Antibody variants against YedF

A tryptophan on a helix marks this site on the sulfurtransferase-like selenium metabolism protein YedF from Clostridia. The site also includes a tyrosine, several aliphatic side chains and charges of both signs. All structures and binding changes here are computed predictions, not observations.

Target sequence: MNKDYVLLITSPGIGKGEEKLGKKLMTSYLHCLNEGEDLPSHILFLHEGVKLVVEETPVLTLLQSLAAKGVKILACGTCLDYFQIKDQVKVGEIGNMYGTRDILAWAGKVITIG

Starting antibody Fv: VH: QVQLQESGPGLVKPSETLSLTCTVSGFIDRDHTYHWVRQAPGKGLEWLGVISFNGGTEYNTPFTSRLTISVDTSKNQFSLKLSSVTAADTAVYYCARVDHGDSYHWGQGTLVTVSS VL: EIVLTQSPDFQSVTPKEKVTITCRASQSVDGSLHWYQQKPDQSPKLLIKWESRLVSGIPSRFSGSGSGTDFTLTINSLEAEDAATYYCQQYDRSPFTFGQGTKLEIK

In silico complex, binder last:
């Protein structure tokens, strides 16, 4: 049974315009994901989304819970360098674009959030 | 801890094909890529190419006409064939696994000598 | 392709001294530069990943720094066991390349 889907998260919040709403929605989504059984194989963070693996918010705790359930969490190394936060990663591992390319290309489904 | 082991003939005649196999102690999967690197005696490391679990390859430019990397996921193996070898291809050949574009996990290396 | 040029090619160093090895890239390397140690007849051993992240189990006397095109491996208070050849490696752009190596000997 192919349960293989990948989440690609490119922003700290869901949707544009209203930052507070977007961050609230991201927290809510990850909470609901933790309660369900259909977990992604990978969560990939790009661009500003990489801030979620660093910042001390409820999202960090939710990501740590997903990692403990076997979800592979990767944050873009180039993006972390740009923001100068690579040494502050608190969940998951650092990845590069070749790894991201391969994971995205071979996923059964990719869901982009951000 | 994953372990990788190179195997194949240690001596190959000029103009023939060098053939090596790498056996992976775990399994070959999409979370990793599988590389060949060589090191001529007294020289530095030279990346040869990479294969993904589904057979997609990239080769270093000088080798694109001579190099074939293949994978057999049912045997947890990936292989190298380098055609038309010369003495310049004498080297220690390493296989390696890379996690998500992170750094290499190396095999022990095997010396291949190209000589008559 | 990205050429990595290390300096020096060779250095003989007294124990307890500080050693600095440089790696210069021909083009900018965006966050995927690693450092390896290789002893005779052994596979390369990862020391530093992502320019500056010390690998678990590697002594804290090793450190890495740099960005863009200029990178440095530093060994504080050298020990005899540090005699080896050191390589930088970029994994930013195919073909993935290594520096030519820096051989350290201990006096």
């Amino acid at each position: 049974m192919n349960k293989d889907y990948v989440l690609l998260i490119t922003s700290p919040g869901i949707g544009k315009g209203e930052e507070k709403l977007g961050k609230k929605l991201m927290t809510s989504y990850l909470h609901c994901l933790n309660e369900g059984e259909d977990l992604p194989s990978h969560i990939l963070f790009l661009h500003e989304g990489v801030k979620l693996v660093v910042e001390e918010t409820p999202v960090l705790t939710l990501l740590q819970s997903l990692a403990a359930k076997g979800v592979k969490i990767l944050a873009c190394g180039t993006c972390l360098d740009y923001f100068q936060i690579k040494d502050q990663v608190k969940v998951g591992e650092i990845g590069n674009m070749y790894g991201t390319r391969d994971i995205l290309a071979w996923a059964g489904k990719v869901i982009t959030i951000g | 801890q994953v372990q990788l082991q190179e195997s194949g003939p240690g001596l190959v005649k000029p103009s023939e094909t060098l053939s090596l196999t790498c056996t992976v102690s775990g399994f070959i999967d999409r979370d990793h890529t599988y590389h060949w690197v060589r090191q001529a005696p007294g020289k530095g490391l030279e990346w040869l190419g990479v294969i993904s679990f589904n057979g997609g390859t990239e080769y270093n430019t000088p080798f694109t006409s001579r190099l074939t990397i293949s994978v057999d996921t049912s045997k947890n193996q990936f292989s190298l064939k380098l055609s038309s070898v010369t003495a310049a291809d004498t080297a220690v050949y390493y296989c390696a696994r890379v996690d998500h574009g992170d750094s290499y996990h190396w095999g022990q290396g095997t010396l291949v000598t190209v000589s008559s | 392709e990205i050429v990595l040029t290390q300096s020096p090619d060779f250095q003989s160093v007294t124990p307890k001294e500080k050693v600095t090895i440089t790696c210069r890239a021909s083009q900018s390397v965006d966050g995927s530069l690693h450092w390896y140690q290789q002893k005779p007849d052994q596979s390369p051993k990862l020391l530093i990943k992502w320019e500056s992240r010390l690998v678990s189990g590697i002594p804290s006397r090793f450190s890495g720094s740099g960005s863009g095109t200029d990178f440095t491996l530093t060994i504080n208070s050298l020990e005899a066991e540090d005699a080896a050849t050191y390589y930088c490696q970029q994994y930013d752009r195919s073909p993935f390349t290594f520096g030519q190596g820096t051989k350290l000997e201990i006096k």

Numbering is sequential along each chain. Antibody residues are marked heavy or light, and each design is built on and compared with the template, the best design so far.

1. What does heavy R30N do in CDR-H1, where the arginine forms a salt bridge with target D4 and a hydrogen bond to target S41? Result: It is predicted to impair binding. No reliable pose emerges, but asparagine may be too short and polar for this spot.

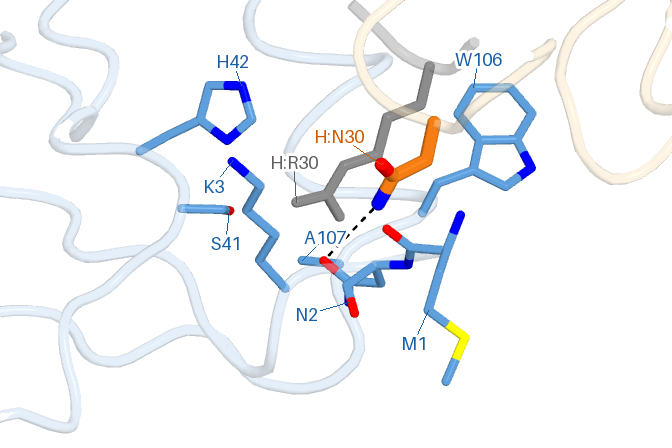
Heavy R30N near target S41, H42 and W106, with the old side chain gray, the new one orange and target residues blue. Only one of the repeated predictions is pictured each time, with dashes for its possible hydrogen bonds; the description keeps to bonds found in a majority of the models.

2. How does heavy D31T fare, replacing an aspartate that pairs with target K72 and hydrogen-bonds to target H42? Result: This design is expected to be a weaker binder. Its placement is uncertain, though neutral threonine would give up the attraction to the lysine.

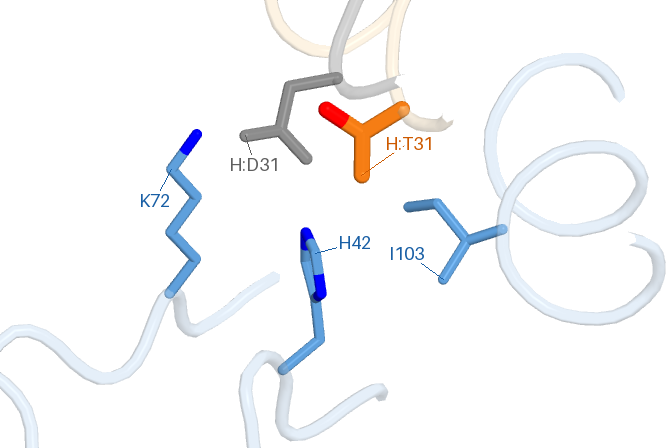
Heavy D31T beside target H42, K72 and I103.

3. What follows from light R53W in CDR-L2, where the arginine rests on target I94 and hydrogen-bonds to the backbone of target K86? Result: The mutation is computed to be unfavorable. There is no dependable pose, but a rigid indole may be unable to copy the arginine's flexible reach.

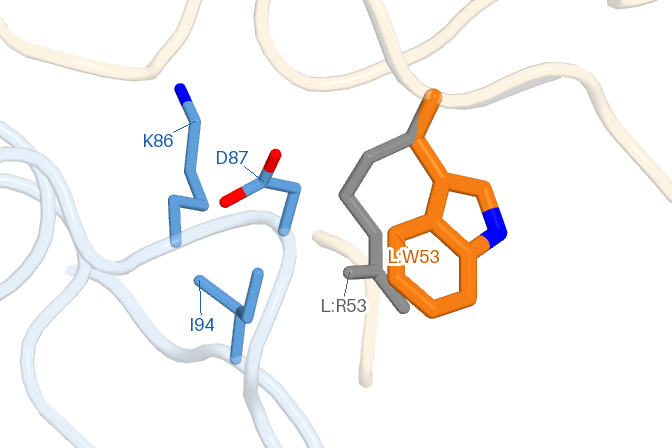
Light R53W, laid onto the template's pose, near target K86, D87 and I94.

4. What happens with light D92N and S94R in CDR-L3, where the aspartate grazes target Y98 and the serine meets it through packing and a backbone hydrogen bond? Result: The pair is predicted to improve binding, and this design becomes the template. Those contacts persist, although light R94 lies near the like-charged target R101 and heavy R30 loses its bond to target S41. The contacts do not explain the gain, and neither mutation can be credited alone.

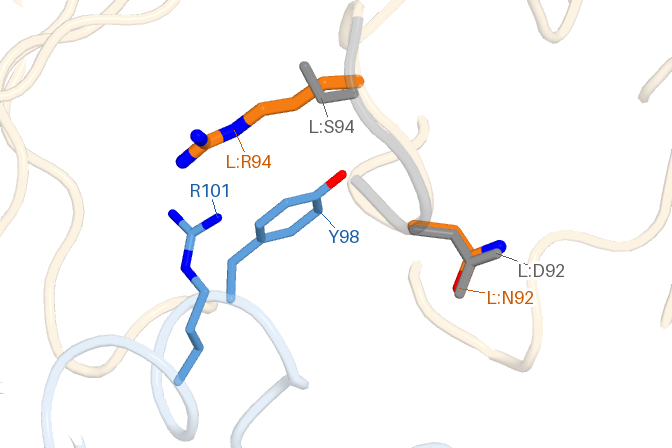
Light D92N and S94R with target Y98 and R101.

5. What about heavy D31R, at the aspartate that engages target H42 and K72? Result: It is predicted to be strongly deleterious. The antibody finds no convincing position, plausibly because a positive side chain now faces the lysine.

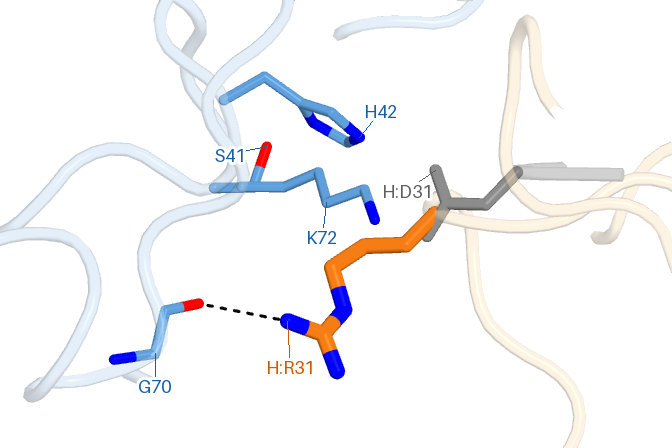
Heavy D31R near target S41, H42 and K72.

6. How do light W50H and N92L fare, when the tryptophan covers target G77, I94, G95 and N96 and the asparagine brushes target Y98? Result: Together they are predicted to be neutral, and the template stays. Histidine packs only against target I94 but adds a backbone hydrogen bond to target K86, while leucine remains peripheral. Elsewhere, light D30 gains contact with target D81 and heavy R30 loses a bond to the backbone of target W106, so gains and losses may cancel.

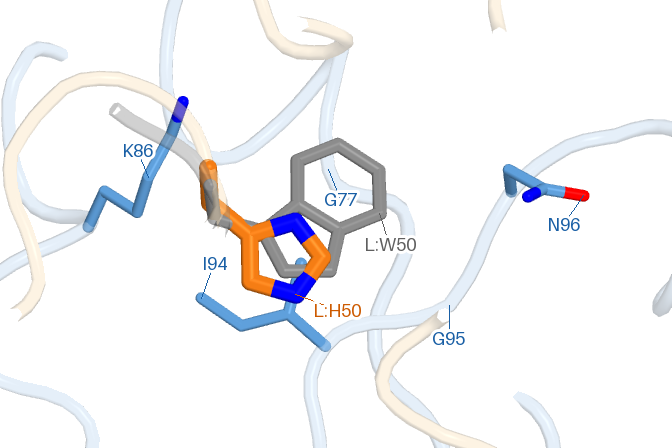
Light W50H among target G77, K86, I94 and N96.

7. What does light R94W do, given that the arginine lies against target Y98 and close to target R101? Result: A much weaker binder is expected. No pose is trustworthy; the bulky ring may not fit beside the tyrosine.

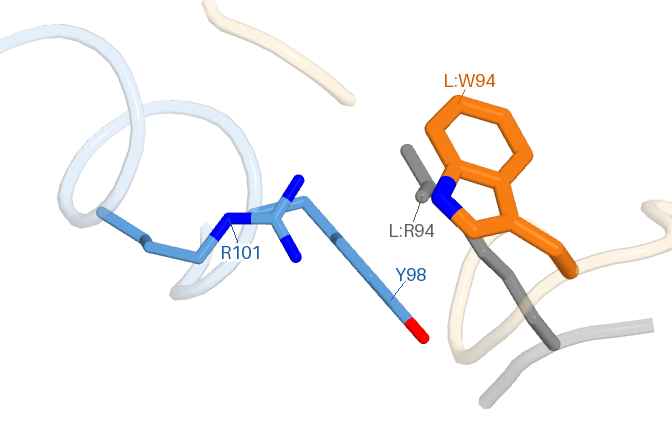
Light R94W beside target Y98 and R101.

8. How does light R53D affect binding, replacing the arginine that leans on target I94? Result: It is computed to be highly unfavorable. The complex is poorly defined, but a short acid would probably lose that packing and could be repelled by target E93.

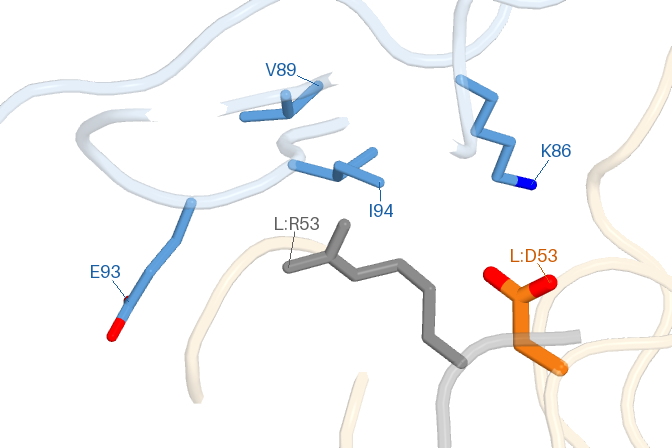
Light R53D near target K86, E93 and I94.

9. What comes of light W50R, at the ring lying across target G77 and I94 through N96? Result: Binding is predicted to be severely impaired. No clear pose is found. Arginine lacks the aromatic ring that tryptophan and histidine share, and its charge may conflict with target K86.

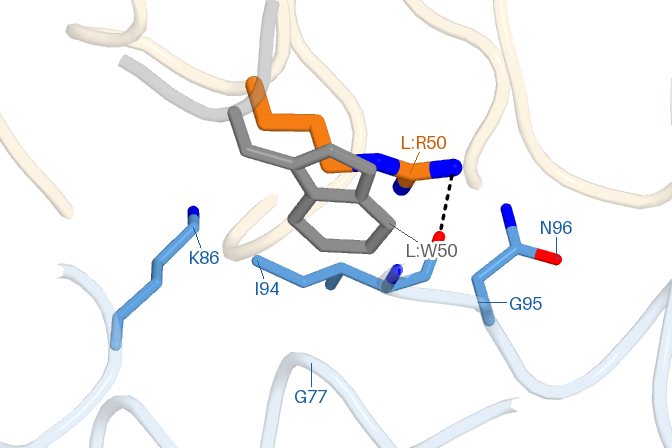
Light W50R among target G77, K86, I94 and N96.

10. What if light R94S and F96L are combined, changing two side chains that pack against target Y98? Result: The combination is predicted to be strongly deleterious. The antibody cannot be placed with confidence. Shrinking both residues may leave too little surface against the tyrosine, though their shares cannot be separated.

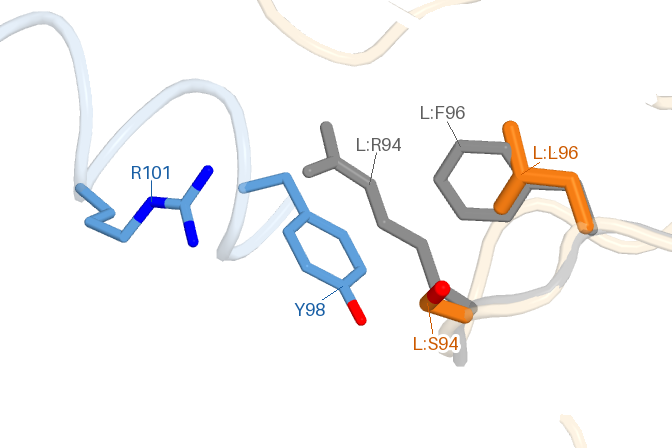
Light R94S and F96L, laid onto the template's pose, with target Y98 and R101.

11. What does heavy S103N do in CDR-H3, where the serine has no lasting contact with the target? Result: It is predicted to be beneficial and joins the template. The asparagine only just reaches target E93, too faint a contact to explain the gain.

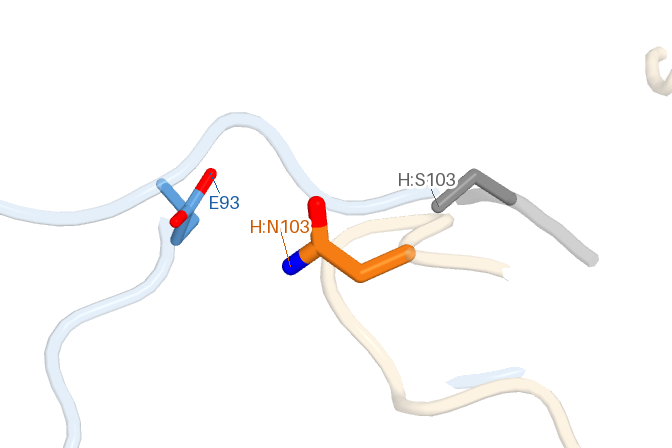
Heavy S103N near target E93.

12. How do heavy N103M and light D30S fare, when the asparagine grazes target E93 and the CDR-L1 aspartate skims target T78 and D81? Result: This design is expected to be a weaker binder. Methionine makes no steady contact, while light S30 and Y91 gain backbone hydrogen bonds to target T78 and N96, respectively. The cost may lie in CDR-H3, where heavy H100 loses packing against target G99 and I103, and heavy D102 loses its bond to target N96.

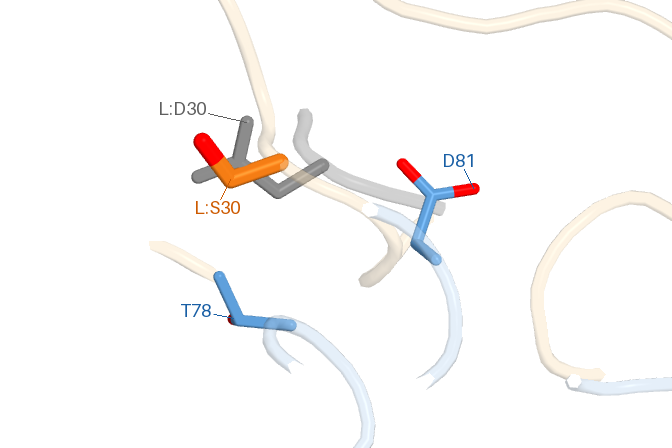
Light D30S beside target T78 and D81.

13. What about light W50H with R94S, where the tryptophan spans target G77, K86 and I94 through N96 and the arginine rests on target Y98? Result: The pair is computed to be unfavorable. Histidine hydrogen-bonds to target K86 and I94 but covers less surface, and serine keeps only the backbone bond to target Y98. Light E51 and R53 each lose a contact with target K86. The lost packing probably outweighs the new bonds.

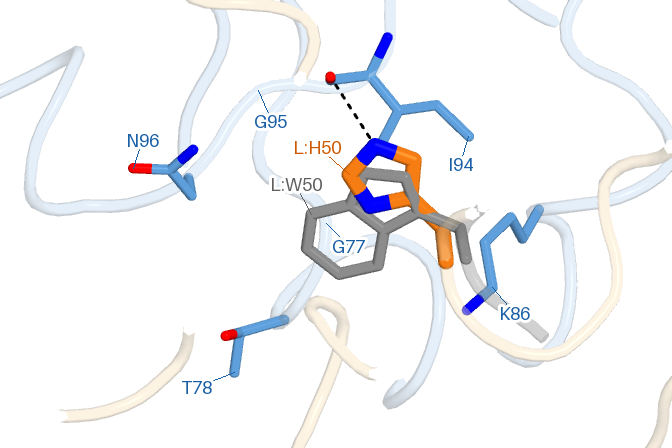
Light W50H with target G77, K86, I94 and N96.

14. What follows from heavy R30L with light F96L, when the arginine engages target D4 and W106 and the phenylalanine touches target Y98? Result: The change is predicted to be neutral and is not kept. Heavy L30 only brushes target H42 and W106, and light L96 has no steady partner, while heavy D31 gains packing against target K72. The salt bridge to target D4 thus appears dispensable here.

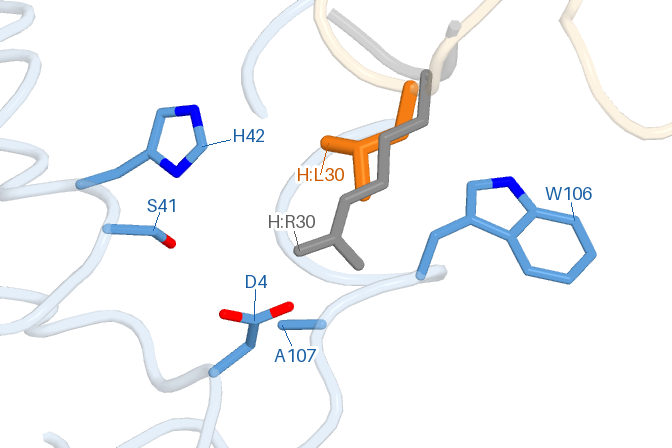
Heavy R30L near target D4, H42 and W106.

15. How does light E51T fare, replacing a glutamate that forms a salt bridge with target K86 and sits near target D81? Result: It is predicted to improve binding and is carried forward. Threonine hardly contacts the lysine, so relief of the repulsion between the two acids may be worth more than the salt bridge.

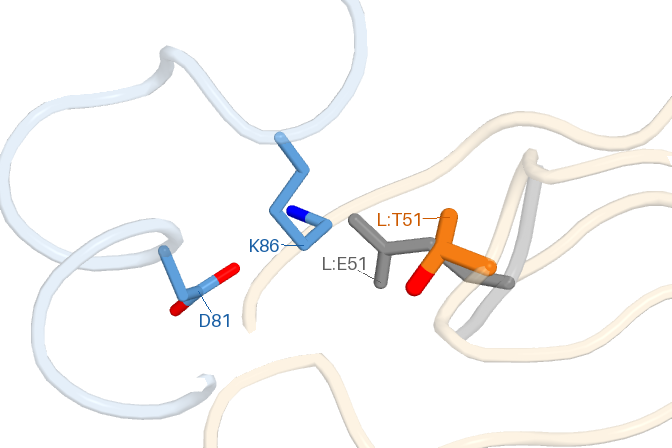
Light E51T with target D81 and K86.

16. What happens with heavy H100W and light Y91G, where the histidine sits on target L74, G99 and I103 and the tyrosine on target N96? Result: This design is expected to be a stronger binder and becomes the template. Tryptophan keeps the histidine's contacts and extends to target D102 and W106, while glycine merely grazes target Y98. Fuller coverage of this largely hydrophobic patch is a plausible reason, although neither mutation is tested alone.

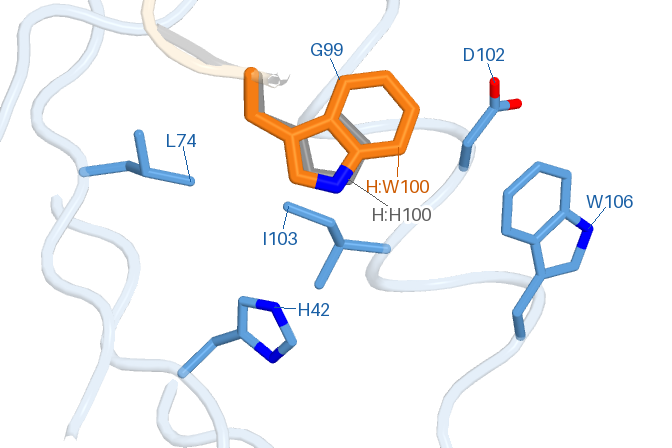
Heavy H100W among target L74, G99, D102, I103 and W106.

17. What do heavy D31T and G101E do, when the aspartate holds target H42 and K72 and the glycine lightly touches target L74, E93 and I94? Result: They are computed to be highly unfavorable. Threonine loses both partners, and glutamate presses against target L74 and the like-charged E93. Heavy S52 and W100 lose contact with target W106, although light R53 gains a salt bridge to target E93. Heavy D31T was already unfavorable alone, and the glutamate may add repulsion and crowding.

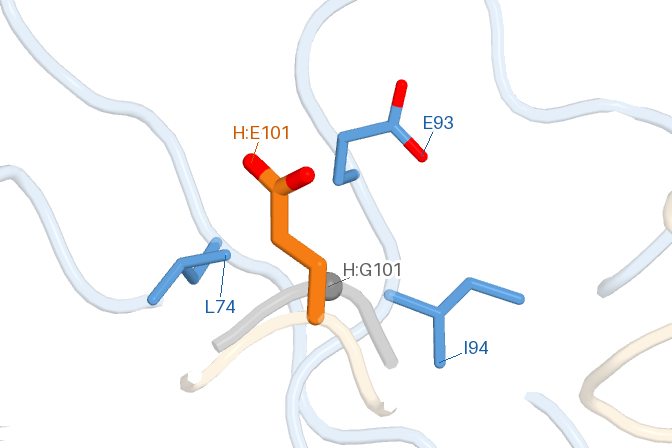
Heavy G101E beside target L74, E93 and I94.

18. How does light S52R fare, at a serine that hydrogen-bonds to target D87? Result: It is predicted to impair binding. Arginine packs against that aspartate and forms a salt bridge, but light D30 loses its hydrogen bond to target T78. The new ion pair may not repay the cost of accommodating a longer side chain.

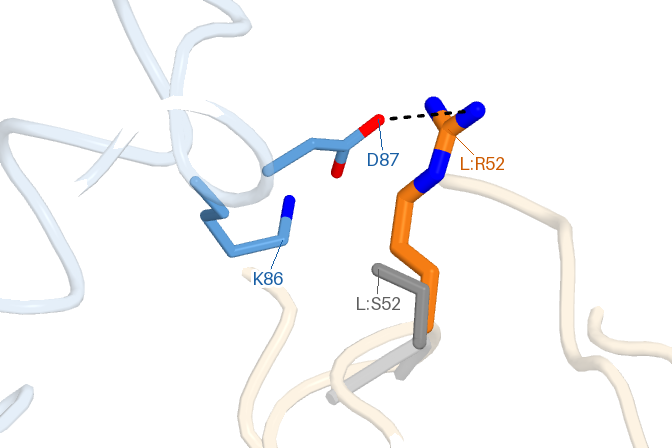
Light S52R near target K86 and D87.

The best overall is design 16, which is expected to be a much stronger binder than the start and has a confidently predicted interface. It carries heavy H100W and S103N with light E51T, Y91G, D92N and S94R.

Its sequence: VH: QVQLQESGPGLVKPSETLSLTCTVSGFIDRDHTYHWVRQAPGKGLEWLGVISFNGGTEYNTPFTSRLTISVDTSKNQFSLKLSSVTAADTAVYYCARVDWGDNYHWGQGTLVTVSS VL: EIVLTQSPDFQSVTPKEKVTITCRASQSVDGSLHWYQQKPDQSPKLLIKWTSRLVSGIPSRFSGSGSGTDFTLTINSLEAEDAATYYCQQGNRRPFTFGQGTKLEIK

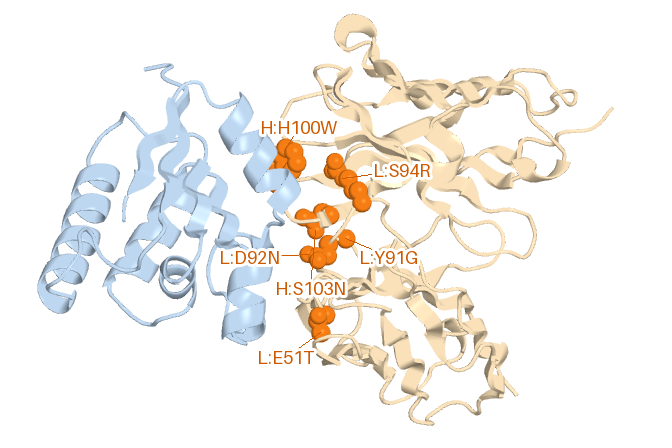
The final complex, with the target pale blue, the antibody pale orange and side chains that differ from the start as orange spheres.

What does this target want from a binder? The predictions favor broad aromatic packing: tryptophan at heavy 100, tested together with glycine at light 91, over target L74, I103 and W106, and tryptophan at light 50 over target G77, I94 and N96. They also favor aspartate at heavy 31 for target H42 and K72, arginine at light 53 along target I94, and light R94 with F96 against target Y98. At the margins, neutral polar residues are preferred, namely threonine at light 51 and asparagine at heavy 103.

The predictions disfavor arginine at heavy 31 or light 50, near target lysines, as well as acids near target E93, tryptophan at light 53 or 94, and shrinking light 94 and 96 together. A salt bridge alone is a poor guide, since the designs without one at light 51 and 52 are predicted to bind better.